The target was a HicB family antitoxin of a type II toxin-antitoxin system from Parahaliea.

Target sequence: MIKMMEVNGFRATVDYDPDIEMFRGEFVGLNGGADFFSDSVKGLKREAERSLKEFIAVCEERGLPVKKDYSGRFNVRVDPQLHEEAVQVARAAGISLNKLVEKALEHELKDSA

The starting design was a 94-residue minibinder: MARVEILVEEGDRRFGDDDYVAVIFPVDLPDPPPDDGSEILFIIRWPRDSEPEIALLAVEADFRDPEELKAYFVEQLRARGITSFSMVQIPLRQ

Backbone model:
């Protein structure tokens, strides 16, 4: 089961990998990657802090943005029947399809804490 | 595929670094680089044990993608009993 953790305002996924017998963590939303590994929770937190600090330092040295730039635009492919139903529901609610999708995403993300 | 070179060195103890560092970078990229354009720099750090001679093999290799390279290093470090380490990945801009 994948868990989430937060380090200095950045979120990371954490999972235990039985093939290597270690925890594996990955920060999300970075303009690159900062991964961390340990066989203990305390060690994992330390490696998380170390990997994030190094990523930020290298980004600053090279003039790169730390966080990935998300424009709010993306493409999806869904079942055609679902697409039709979403259009009909949005129209009936008096909102755009974009707004309906945004509301649905907000709802799903709220439930996945 | 990316062809990479791996350089392993000790951290600078004068600044309190007590680790080994592998710097992995692409080599033999065309000039100009491909349209997907980015070089990827990997920096892998792991604790130095009481023996100063632990190092990963330096290799030139073709890897299909970054996840293949990560998996290789995870296995190499695990096989050597190293159970805490980090991997940083920087997309170098073209």
């Amino acid at each position: 089961m994948i868990k989430m953790m937060e380090v200095n305002g950045f979120r990371a996924t954490v999972d235990y990998d039985p093939d290597i017998e270690m925890f594996r963590g990955e920060f999300v939303g970075l303009n690159g990657g900062a991964d961390f590994f340990s066989d203990s929770v305390k060690g994992l937190k330390r490696e998380a802090e170390r990997s994030l600090k190094e990523f930020i330092a290298v980004c600053e040295e090279r003039g790169l943005p730390v966080k990935k730039d998300y424009s709010g635009r993306f493409n999806v492919r869904v079942d055609p029947q679902l697409h039709e139903e979403a259009v009909q529901v949005a129209r009936a609610a008096g909102i755009s399809l974009n707004k309906l999708v945004e509301k649905a995403l907000e709802h799903e993300l709220k439930d996945s804490a | 595929m990316a062809r990479v070179e791996i350089l392993v060195e000790e951290g600078d103890r004068r600044f309190g670094d007590d680790d080994y560092v592998a710097v992995i970078f692409p080599v033999d990229l065309p000039d100009p680089p491909p349209d997907d354009g980015s070089e990827i720099l990997f920096i892998i750090r792991w604790p130095r044990d009481s023996e100063p001679e632990i190092a990963l093999l330096a290799v030139e290799a073709d890897f299909r993608d970054p996840e293949e390279l990560k998996a290789y290093f995870v296995e190499q470090l695990r096989a050597r009993g190293i159970t805490s380490f980090s991997m940083v990945q920087i997309p170098l801009r073209q």

Its fourth strand ran alongside the target strand spanning Gly33 to Phe37, paired through backbone hydrogen bonds. Side chains from its third and fourth strands met the target helix bearing Ser51, Glu54, Phe55 and Val58, while its first helix lay over target Ile20, Met22 and Phe37. All structures and binding effects described here were computed, not measured.

## Mutant 1: L41D

With L41D applied, predicted binding was reduced. Leu41, on the binder's third strand, only grazed target Arg62, and the aspartate formed no stable contact, despite its complementary charge. So small a change at the interface did not readily explain the loss.

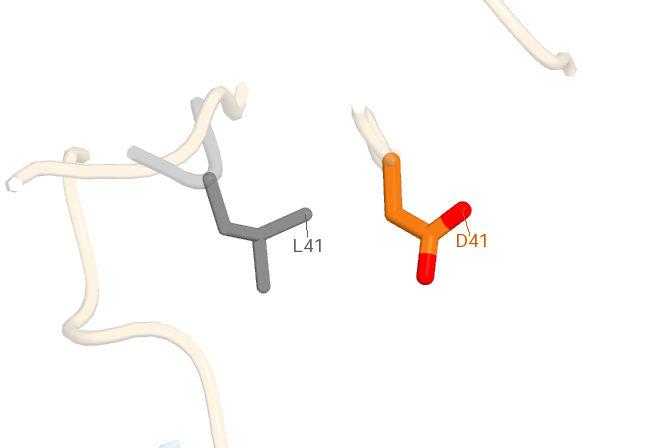
L41D, with the old binder overlaid on the new pose, the old side chain gray and the new orange; target residues, blue in these close-ups, are too distant to appear. In every panel, a dashed line is a polar contact in that particular model; a bond that most other predictions lack is treated as absent in the text.

## Mutant 2: S86T and Q89L

The fourth strand was changed by S86T and Q89L, with no net effect on predicted binding. Ser86 had rested on target Ser51, and threonine also reached Phe36 and Glu47. Leu89 kept the backbone hydrogen bond to target Gly33 but lost the glutamine's packing there. The strand pairing survived, and neither mutation was kept.

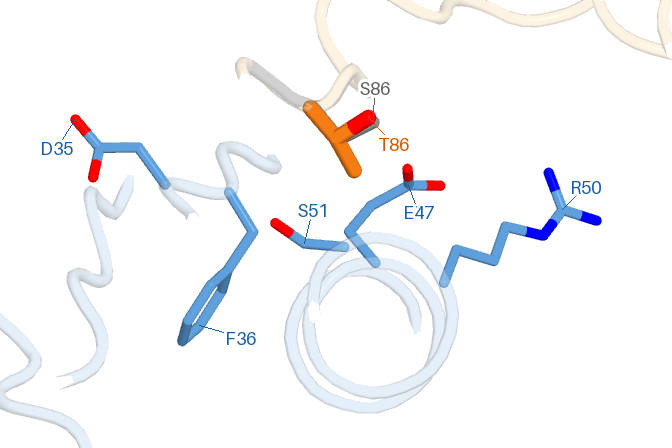
S86T, with target Asp35, Phe36, Glu47, Arg50 and Ser51.

## Mutant 3: F85M and I90R

The binder bearing F85M and I90R was predicted to engage the target less tightly than the parent sequence. Met85 still held target Phe37 but no longer reached Met22. Arg90 gave up the isoleucine's packing on target Phe55 and Val58 and put a positive charge near Arg62. Either fourth-strand mutation could have been responsible.

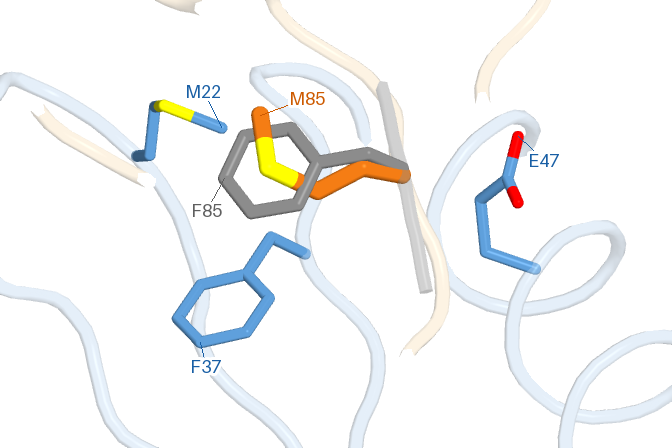
F85M, with target Met22, Phe37 and Glu47.

## Mutant 4: R45L

In the model, binding after R45L moved upward. Arg45, on the third strand, had both packed against target Glu54 and formed a salt bridge with it; leucine kept only the packing. Binder Tyr20 also settled against target Arg50. An exposed salt bridge can be worth little once desolvation and side-chain ordering are paid for, so a compact residue may have covered this spot more cheaply. This mutant became the parent sequence.

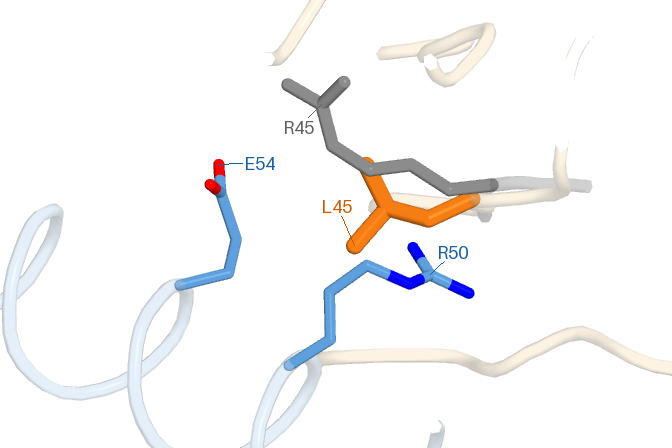
R45L, with target Arg50 and Glu54.

## Mutant 5: L45M

With L45M applied, computed binding was maintained. Methionine lay against target Glu54 as leucine had, suggesting that either aliphatic shape would serve. Leu45 stayed.

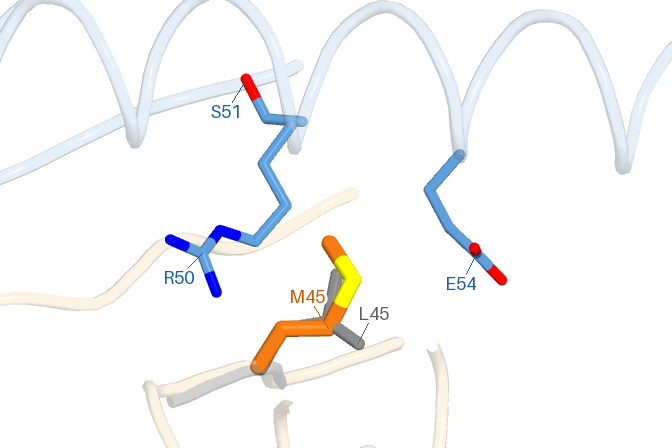
L45M, with target Arg50, Ser51 and Glu54.

## Mutant 6: E67K

The binder's first helix was changed by E67K, and no net effect on binding was predicted. Glu67 had formed a salt bridge with target Arg24 while sitting close to the acidic Glu26 and Asp35. Lysine made no lasting contact, so attraction and repulsion disappeared together and perhaps cancelled.

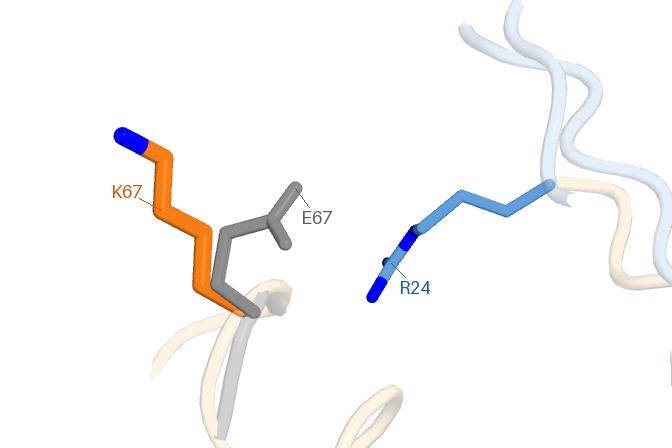
E67K, with target Arg24.

## Mutant 7: S86I and V88Q

The binder bearing S86I and V88Q was modelled as engaging the target far less tightly than the parent sequence. Ser86 had touched only target Phe36, whereas isoleucine also pressed against Glu47, Arg50, Ser51 and Glu54. Gln88 retained the valine's packing on target Glu54 and Phe55 and hydrogen-bonded to the Ser51 backbone. Crowding against the helix was plausible, but this pair alone could not show which mutation was costly.

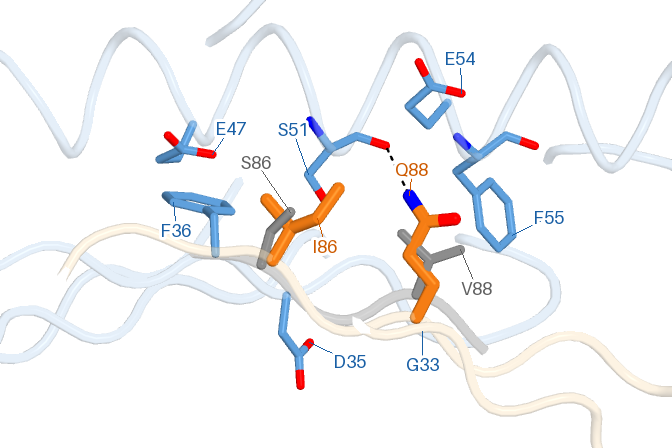
S86I and V88Q, with target Phe36, Glu47, Ser51, Glu54 and Phe55 among the residues drawn.

## Mutant 8: L45Q and T83H

Predicted binding after L45Q and T83H moved neither up nor down. Gln45 packed on target Glu54, as leucine had, and also on Arg50. His83, in the loop before the fourth strand, preserved the threonine's packing and backbone hydrogen bond with target Asp39. Position 45 apparently did not have to be strictly hydrophobic, although the second mutation could have masked an effect.

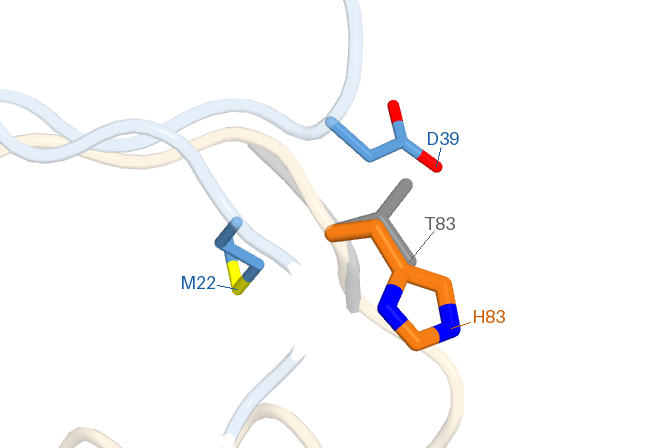
T83H, with target Met22 and Asp39.

## Mutant 9: L45F

With L45F applied, binding was expected to be reduced. Phenylalanine packed on target Glu54 just as leucine had, so the contacts offered no clear explanation. A rigid ring may have fitted less well than the slimmer leucine, methionine or glutamine.

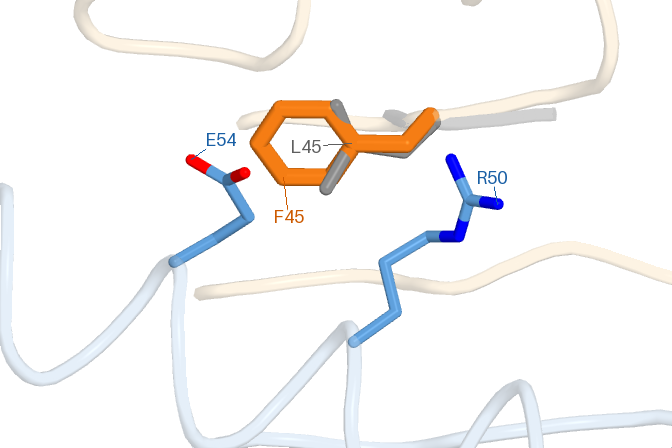
L45F, with target Arg50 and Glu54.

## Mutant 10: S86A

The binder was changed by S86A, leaving predicted binding about where it was. Alanine touched target Ser51, where serine had touched Phe36. The hydroxyl thus seemed dispensable, with small size perhaps mattering more. The parent sequence kept Ser86.

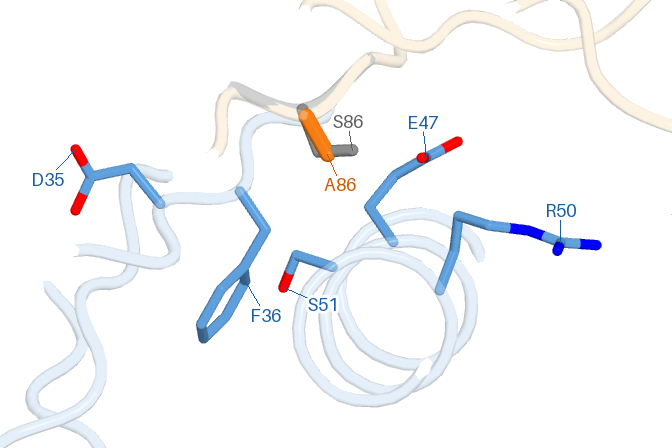
S86A, with target Asp35, Phe36, Glu47, Arg50 and Ser51.

## Mutant 11: R13K and S84W

The binder bearing R13K and S84W was predicted to engage the target much less tightly than the parent sequence. Arg13, on the first strand, had formed a salt bridge with target Glu54, which lysine did not sustain. Ser84, on the fourth, had hydrogen-bonded to target Ser38 and packed on Glu47. Tryptophan instead lay against Phe36, Arg50, Ser51 and Glu54, and the binder shifted. The indole may have been too large for the serine's place, though the two mutations were not separated.

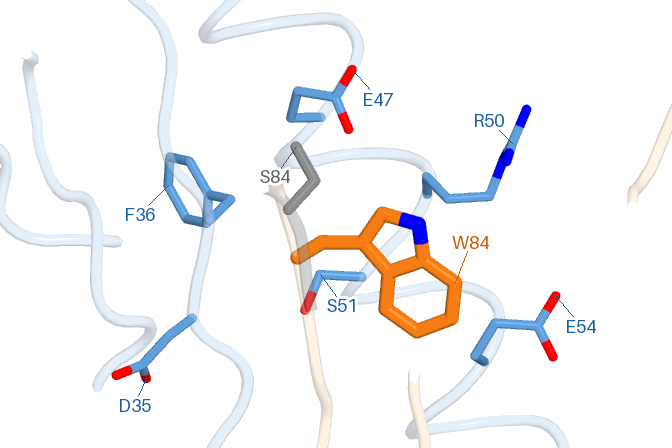
S84W, with the old binder overlaid on the new pose and target Asp35, Phe36, Glu47, Arg50, Ser51 and Glu54.

## Mutant 12: F85N

In the model, binding after F85N moved sharply downward. Phe85 had packed on target Met22 and Phe37 and made a backbone hydrogen bond to Phe37. Asparagine held none of these contacts, and the pose changed. The ring probably anchored this end of the paired strands on a hydrophobic patch that a short amide could not cover.

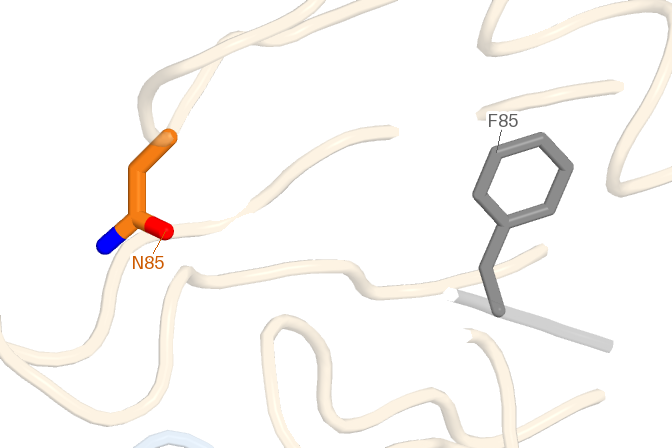
F85N, with the old binder overlaid on the new pose and no target residue near enough to draw.

## Mutant 13: R13V

With R13V applied, predicted binding was maintained. Valine lost the salt bridge to target Glu54 and made no persistent contact in its place. That bridge therefore seemed expendable, which pointed to S84W as the likelier cause of the loss in mutant 11.

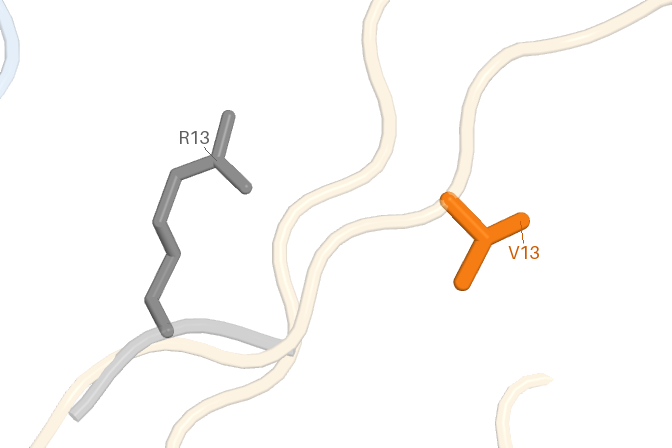
R13V, with the old binder overlaid on the new pose and no target residue near enough to draw.

## Mutant 14: V88Q and Q89H

The fourth strand was changed by V88Q and Q89H, and enhanced binding was predicted. Gln88 kept the valine's packing on target Ser51, Glu54 and Phe55, reached Ala34, and hydrogen-bonded to Ser51. His89 preserved the contacts with target Gly33 and extended them to Gly32. Elsewhere, target Arg50 gained a salt bridge from binder Asp18 and a hydrogen bond from binder Tyr20.

Glutamine may have suited this partly polar site by offering both methylenes and an amide, but the gain belonged to the pair. Both mutations entered the parent sequence.

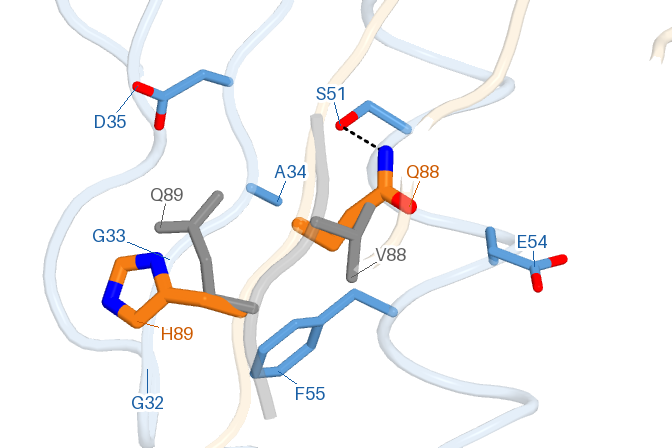
V88Q and Q89H, with target Gly32, Gly33, Ala34, Asp35, Ser51, Glu54 and Phe55.

## Mutant 15: S86I

The binder bearing S86I was computed to engage the target far less tightly than the parent sequence. Serine had sat against target Phe36 and Ser51; isoleucine left Phe36 and met Glu47, Arg50, Ser51 and Glu54. Target Arg50 also lost its contacts with binder Phe15 and Asp18. Since alanine and, in a double mutant, threonine had been tolerated, the larger hydrophobic group probably crowded this charged helix face. It likely accounted for mutant 7 as well.

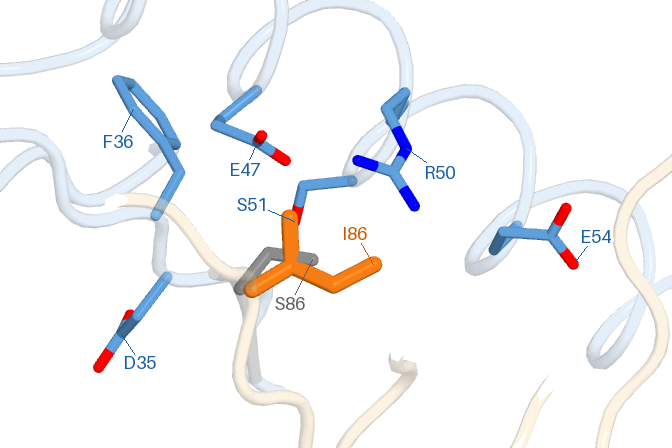
S86I, with target Asp35, Phe36, Glu47, Arg50, Ser51 and Glu54.

## Mutant 16: I82A

Modelled binding after I82A moved neither up nor down. Ile82, in a binder loop, had no consistent contact with the target, and alanine merely brushed Met22. The position appeared peripheral to the interface.

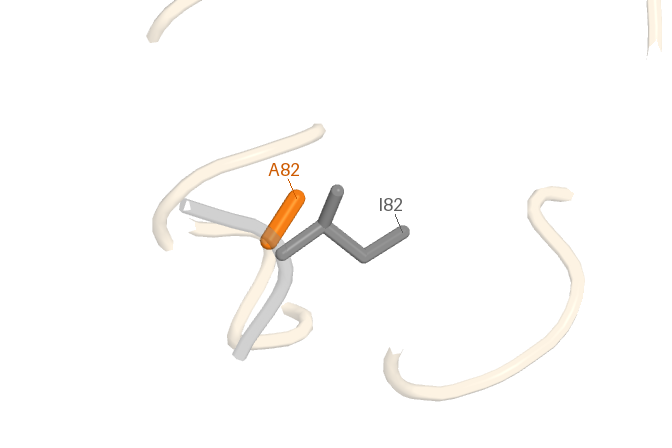
I82A, with no target residue near enough to draw.

## Mutant 17: I90S

With I90S applied, predicted binding was greatly reduced. Ile90, on the fourth strand, had packed against target Phe55, Val58 and Cys59. Serine only skimmed Phe55, Val58 and their surroundings, presumably leaving this hydrophobic surface poorly covered. Arginine had forfeited similar packing in mutant 3.

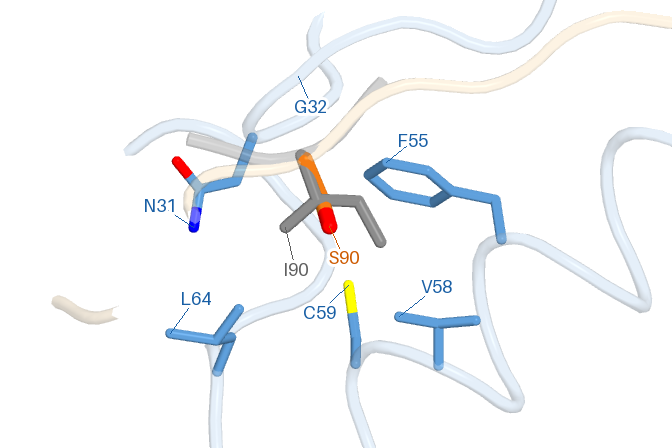
I90S, with target Asn31, Gly32, Phe55, Val58, Cys59 and Leu64.

## What the target wants from a binder

The best design was mutant 14, which carried R45L, V88Q and Q89H and was predicted to bind better than the start, with a confidently modelled interface.

Final sequence: MARVEILVEEGDRRFGDDDYVAVIFPVDLPDPPPDDGSEILFIILWPRDSEPEIALLAVEADFRDPEELKAYFVEQLRARGITSFSMQHIPLRQ

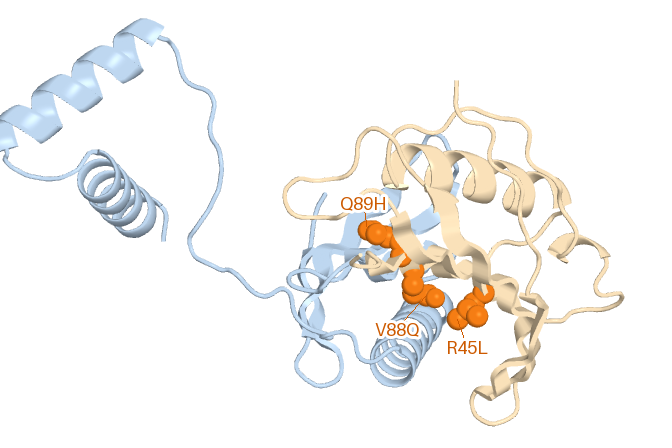
The whole final complex, with the target pale blue, the binder pale orange and the side chains that differ from the start as orange spheres.

The predictions favored a binder strand paired with target Gly33 to Phe37 and held by two hydrophobic anchors: Phe85 on target Met22 and Phe37, and Ile90 on target Phe55, Val58 and Cys59. A small polar residue at either anchor was very costly.

Between the anchors, the models preferred a small side chain at binder position 86 and probably at 84; isoleucine at 86 and tryptophan at 84 are best avoided, despite touching more of the target. Gln88 and His89 were favored as a pair, with the glutamine both packing and hydrogen-bonding at target Ser51.

Over target Glu54, position 45 did better with leucine or methionine than with arginine or phenylalanine, and position 41 did better with leucine than aspartate. The salt bridges from binder Arg13, Arg45 and Glu67 could each be given up without predicted loss. Overall, the predictions favored well-fitted packing along the paired strand over extra charge or bulk.